The surface covered by this nanobody centred on a proline- and valine-rich loop, bordered by strands and helices. It belonged to a putative enzyme related to lactoylglutathione lyase, possibly a single domain of that protein.

Target sequence: MTSFASVRIVTDDVDRLTAFYEHVTGLTASRPVPVFAELRTTAGTLAISSSRLTDQLYGAEVVRAADNHTVFLEFLVPDVDAEFDRLRDLEFVQEPTTMPWGNRSIVLRDPDGNLVNLFTPVTTEAALRVGLGD

Starting nanobody (VHH): EVQLVESGGGLVQAGGSLRLSCAASGFTVSNYDMGWYRQAPGKQRVVVASIFNDGDTWYPDSVKGRFTISRDNAKNTVYLQMNSLKPEDTAVYYCAKPTVGPNSVDYHWGQGTQVTVSS

In silico complex, binder last:
Amino acid sequence: MTSFASVRIVTDDVDRLTAFYEHVTGLTASRPVPVFAELRTTAGTLAISSSRLTDQLYGAEVVRAADNHTVFLEFLVPDVDAEFDRLRDLEFVQEPTTMPWGNRSIVLRDPDGNLVNLFTPVTTEAALRVGLGD
Amino acid sequence: EVQLVESGGGLVQAGGSLRLSCAASGFTVSNYDMGWYRQAPGKQRVVVASIFNDGDTWYPDSVKGRFTISRDNAKNTVYLQMNSLKPEDTAVYYCAKPTVGPNSVDYHWGQGTQVTVSS
Repeated sequence: MTSFASVRIVTDDVDRLTAFYEHVTGLTASRPVPVFAELRTTAGTLAISSSRLTDQLYGAEVVRAADNHTVFLEFLVPDVDAEFDRLRDLEFVQEPTTMPWGNRSIVLRDPDGNLVNLFTPVTTEAALRVGLGD
Repeated sequence: EVQLVESGGGLVQAGGSLRLSCAASGFTVSNYDMGWYRQAPGKQRVVVASIFNDGDTWYPDSVKGRFTISRDNAKNTVYLQMNSLKPEDTAVYYCAKPTVGPNSVDYHWGQGTQVTVSS
């Protein structure tokens, strides 16, 4: 059976990027080695890898850190308005907005420019779409 | 056969220093990333210092400025200099050769050496 296990972000600064995602998600990352960190959730893992590791595994021309402008990393949170208040020190692309598809959402960029969406479903249909509810 | 043998642990007063050694055989330490890890009772093993194959080093904030990893390529040995030791540094210290895959890490570990810091 195929399942979605993780997304891996390549970065030139694992410390900085890991600290950002710990701050934004409230999760604690594991750091088995300096070149690699993980934030585990119930639905999947965000992996953060040094470009040093990726260059070593695949060669230097395969991936370029801080060059991704097309992907959103999306995190389901219990109360995105509370998260916005907690995260007021950050710069936002979108402040809390209820989207037409029933998610209340904030959007920001991580230190490498990757788009990050924290959202809370506020309709029954939106909640069912992410596996909340009966 | 890869072998890592730690030595240099012991009992030390808070504020003191210790130098740990990791004698390696079966591979050349300068060709790999090497690390020092510690495990306090009931806790997971965590990285406290790393030296990359190119000589760059990395430390978590909890020990940065107090611990220094180094190596002696002629002796095939990795060192951890621990200064300004605190009781919370009490742990078994392990030398490791990690092998990092795309979604896993495998390690060769030494046997560990006990460090005890008394207040």

All structures and effects on binding were computed, and none was measured. Numbering ran sequentially along each chain, without an antibody scheme.

At the start, the binder's framework Y37 and CDR3 Y107 hydrogen-bonded to the backbone of target P32. Binder P98, V100 and V105 gathered around target V33, while binder V47, S50 and W58 met target P34. In CDR2, F52 lay against target V35 and R52, and D54 and D56 formed salt bridges with that arginine. Each design made one substitution in the incumbent, the best design so far, and was compared with it.

N53Q lengthened a CDR2 asparagine that only grazed target Q56. Predicted affinity was essentially unchanged, and N53 stayed. The glutamine found no consistent partner, suggesting that neither amide contributed much.

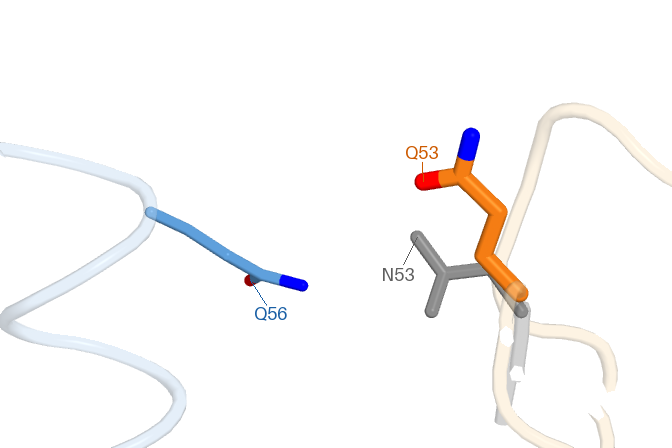
N53Q beside target Q56, with the old side chain in gray, the new one in orange and the target residue in blue. Each close-up shows one of several predicted models, with close polar atoms joined by dashes; the description keeps to bonds found in a majority of the models.

W58R replaced a CDR2 tryptophan that hydrogen-bonded to target D15 and rested against D15, R31 and P34. Predicted affinity fell sharply, so W58 was kept. The variant could not be placed reliably on the target, leaving its contacts unknown. A flexible, charged arginine was probably a poor substitute for a broad ring, especially beside target R31.

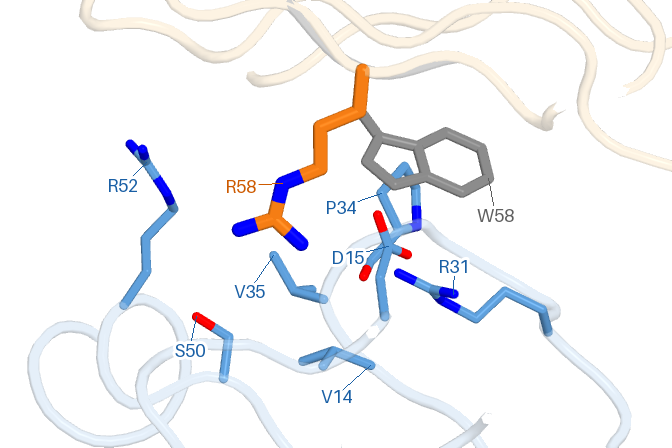
W58R superimposed on the incumbent's pose, with target residues including D15, R31 and P34.

In CDR3, V105D put an acid in place of a valine lying against target P32 and V33. The fall in predicted affinity was large, and the valine remained. No trustworthy binding arrangement emerged. A carboxylate there would likely have shed water without finding a polar partner in return.

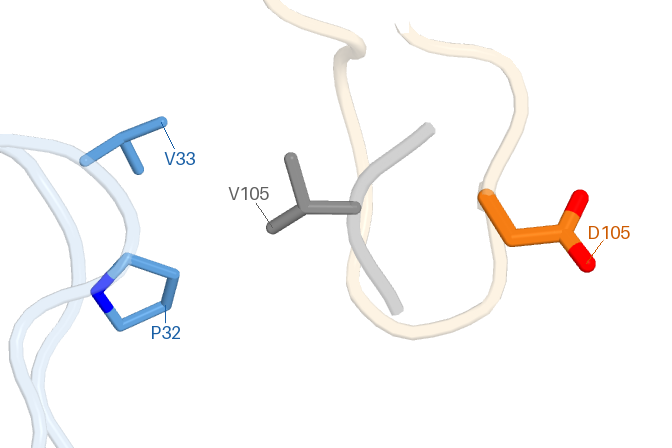
V105D superimposed on the incumbent's pose, near target P32 and V33.

S50Y enlarged a CDR2 serine that touched target P34. Predicted affinity rose greatly, and this design became the incumbent. The tyrosine covered both V33 and P34, and elsewhere binder P102 gained contact with target L57. The ring probably buried nonpolar loop surface that serine was too short to reach.

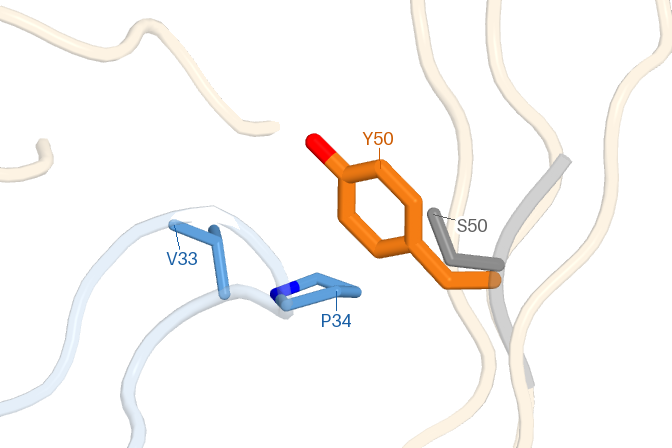
S50Y with target V33 and P34.

Y50T exchanged that tyrosine, spanning target V33 and P34, for a small, branched side chain. Predicted affinity fell steeply, and Y50 was retained. Threonine reached only P34, and binder P102 lost target L57. A hydroxyl without the ring was apparently not enough.

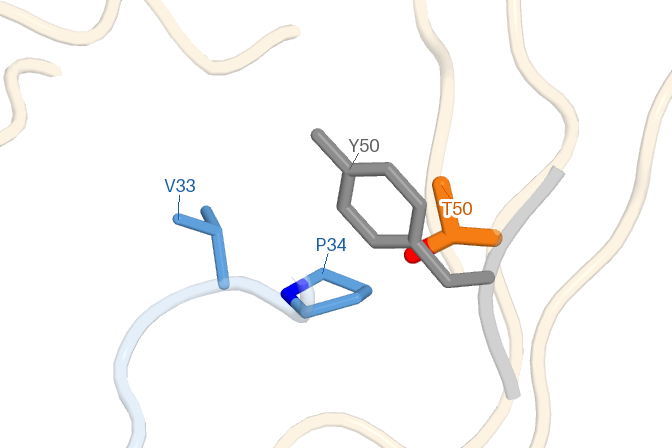
Y50T beside target V33 and P34.

N103D added a negative charge in CDR3, where the asparagine brushed target R8 and F36. With predicted affinity about level, the incumbent stood. The aspartate made only glancing contact with target R8, F36 and E38, and formed no salt bridge. A nearby opposite charge did not guarantee a gain.

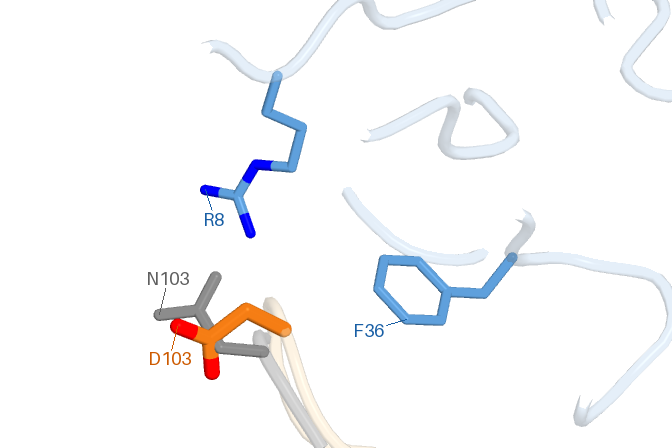
N103D near target R8 and F36.

Y50D placed a short acid where the binder's tyrosine lay over target V33 and P34. Predicted affinity fell, and the substitution was discarded. Aspartate touched only P34, and binder P102 again lost target L57, while binder V47 gained contact with P34. The missing ring was the likely cost, although the contacts did not clearly explain why aspartate suffered less than threonine.

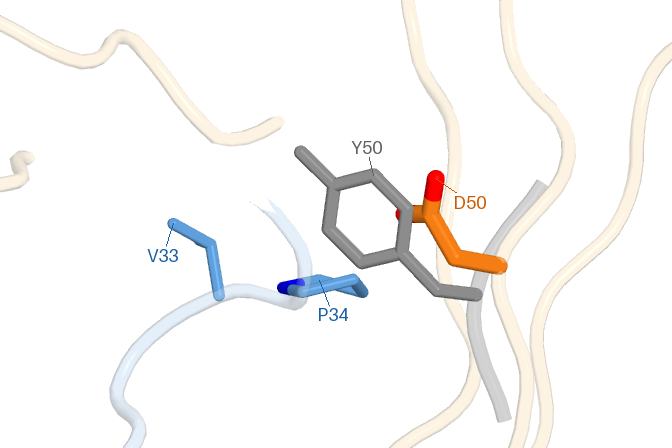
Y50D with target V33 and P34.

D56E extended a CDR2 aspartate that formed a salt bridge with target R52. Predicted affinity held roughly steady, so D56 stayed. Glutamate made the same bridge, suggesting that the flexible arginine could accommodate either length.

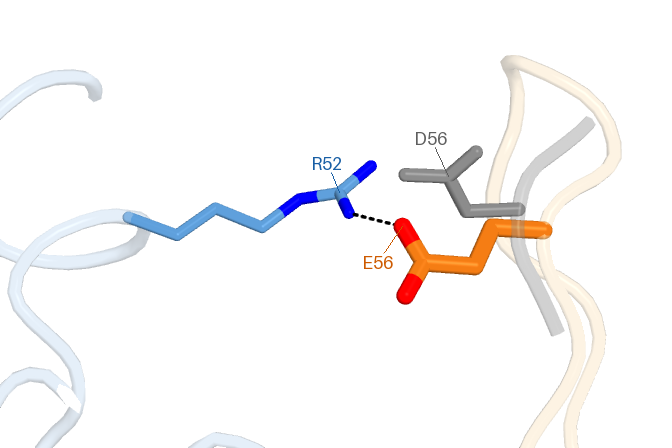
D56E next to target R52.

W58F put a smaller aromatic ring in place of the tryptophan, which in this incumbent hydrogen-bonded to target D15 and leaned on R31 and P34. A large fall in predicted affinity left the incumbent in place. Phenylalanine kept only the P34 contact. Its smaller surface and its lack of a hydrogen-bond donor probably both counted.

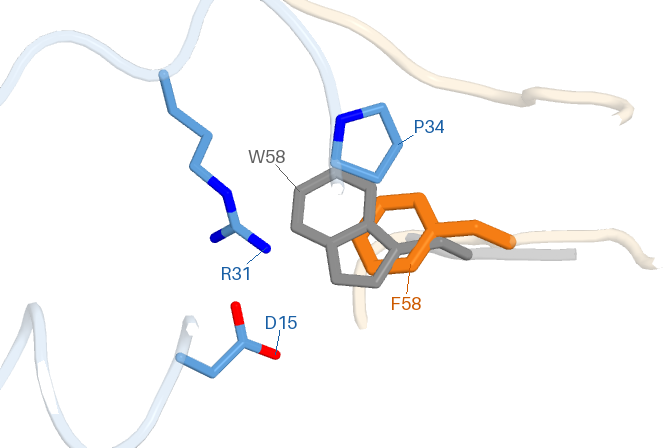
W58F among target D15, R31 and P34.

W58Y set a tyrosine where the same tryptophan met target D15, R31 and P34. Predicted affinity fell, though less than with phenylalanine, and W58 was kept. Tyrosine hydrogen-bonded to D15 and touched D15 and P34, but not R31. Elsewhere, binder Y107 gained packing against target P32, and binder F52 lost target P34. The comparison with phenylalanine suggested that a donor for D15 supplied part of tryptophan's value.

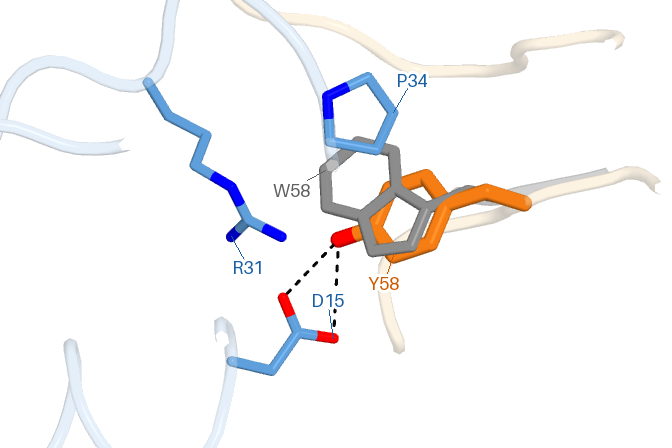
W58Y with target D15, R31 and P34.

W58D swapped the tryptophan, with its bond to target D15 and its packing against R31 and P34, for aspartate. Predicted affinity fell heavily, and the incumbent was unchanged. Only the P34 contact survived, and no salt bridge to R31 appeared. Beyond losing the ring and the donor, the binder may have been repelled by D15.

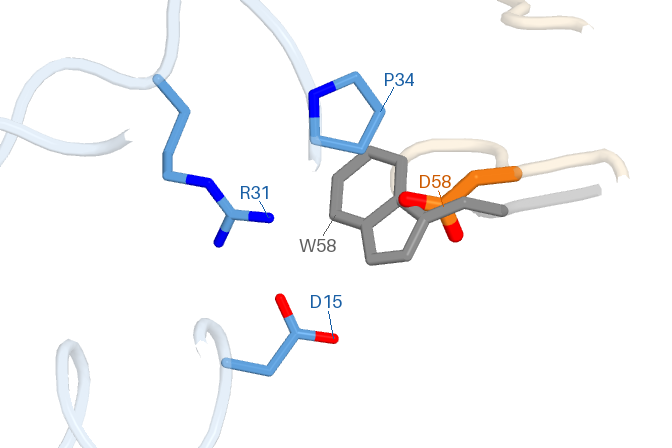
W58D near target D15, R31 and P34.

Y107P replaced the CDR3 tyrosine that hydrogen-bonded to the backbone of target P32. This brought a steep fall in predicted affinity, so Y107 remained. Proline had no lasting contact with the target. Binder F52, P102 and V105 lost their packing against target P34, L57 and P32, respectively, while P102 settled against target R8 and F36. Such scattered changes suggested that proline's restricted backbone had shifted CDR3, in addition to removing a hydrogen bond.

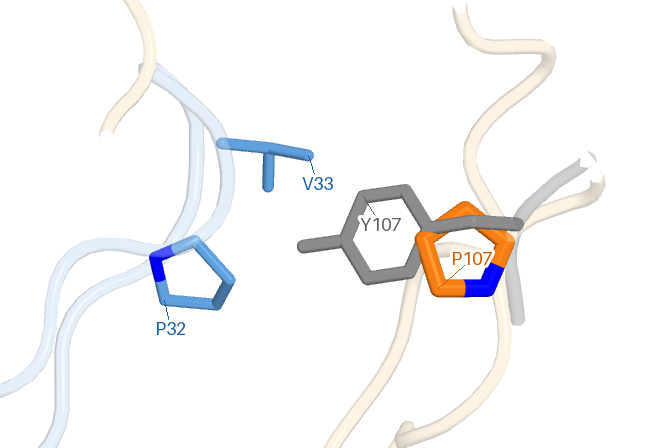
Y107P beside target P32 and V33.

N103A trimmed the CDR3 asparagine that lightly touched target R8 and F36. Predicted affinity fell, and N103 was retained. Alanine only skimmed target F36 and E38, so the contacts explained little. Since aspartate had been tolerated, a polar side chain may have suited these charged surroundings.

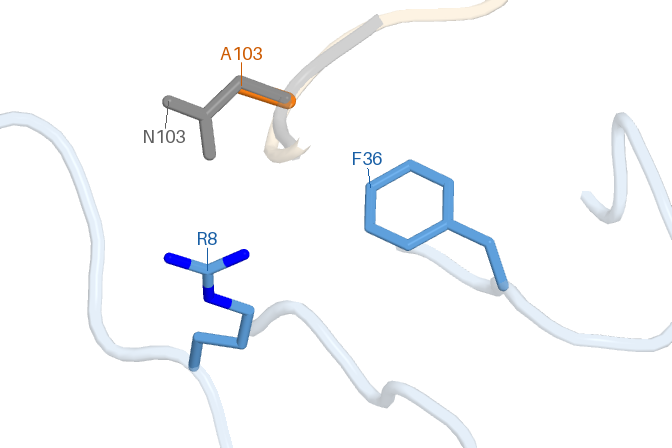
N103A with target R8 and F36.

P102L altered a CDR3 proline that touched target L57 and hydrogen-bonded through its backbone to target R8. Predicted affinity rose, and the design, carrying both Y50 and L102, became the incumbent. Leucine preserved the backbone bond and nestled against target R8, L57 and Y58, while binder V105 gained contact with target F36. The longer side chain probably filled a largely nonpolar patch more completely.

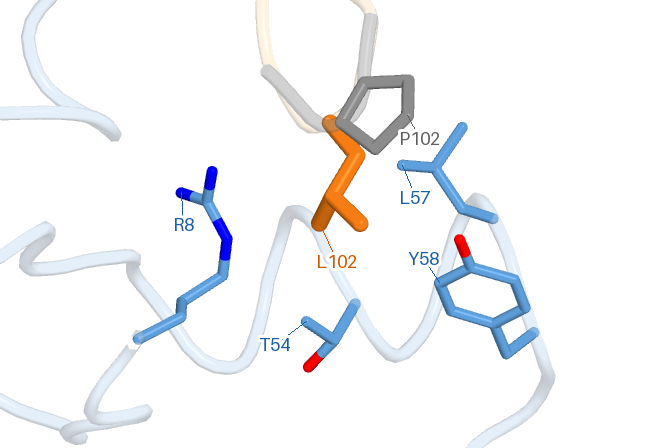
P102L among target R8, T54, L57 and Y58.

G101H gave a side chain to the neighbouring CDR3 glycine, which made marginal contact with target L53 and L57. Predicted affinity rose, and the substitution was carried forward. Histidine merely grazed target F36, L53 and L57, and a hydrogen bond that binder N103 had made to target R8 in the preceding incumbent disappeared. The contacts did not account for the gain.

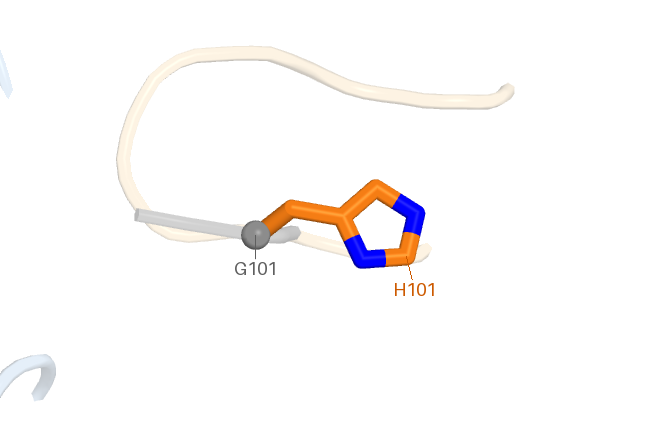
G101H, with no target residue close enough to be drawn.

The best design overall combined S50Y, G101H and P102L. Its predicted affinity was far above that of the starting nanobody, and its interface was modelled with confidence.

Final sequence: EVQLVESGGGLVQAGGSLRLSCAASGFTVSNYDMGWYRQAPGKQRVVVAYIFNDGDTWYPDSVKGRFTISRDNAKNTVYLQMNSLKPEDTAVYYCAKPTVHLNSVDYHWGQGTQVTVSS

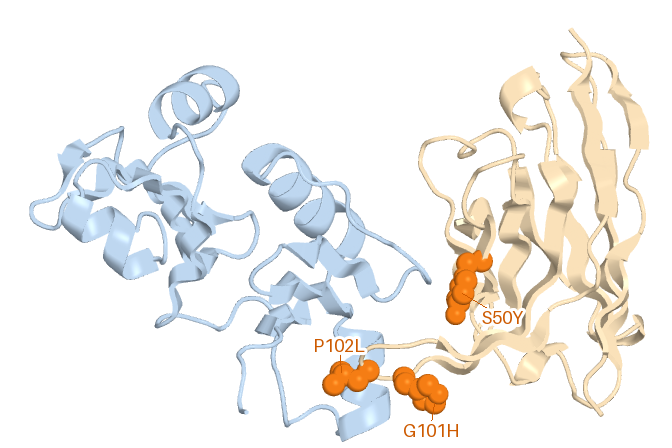
The final complex, with the target in pale blue, the binder in pale orange and the substituted side chains Y50, H101 and L102 as orange spheres.

The predictions favored a binder that surrounded the target's P32 to V35 loop with aromatic and nonpolar side chains. Binder position 50 did best with a tyrosine spanning V33 and P34, and position 58 with a tryptophan combining broad packing and a hydrogen bond to target D15. Nonpolar V105 suited the same loop, as did Y107 with its bond to the loop's backbone. Binder Y37, F52, D54 and V100 also held contacts in the final complex, but were never varied.

Beside the loop, the predictions favored leucine at binder position 102, against target L57 and Y58, and histidine at 101, for unclear reasons. They accepted either acid at 56, facing target R52, and asparagine or aspartate at 103. They argued against short side chains at 50, smaller rings or charges at 58, alanine at 103, an acid at 105 and proline at 107.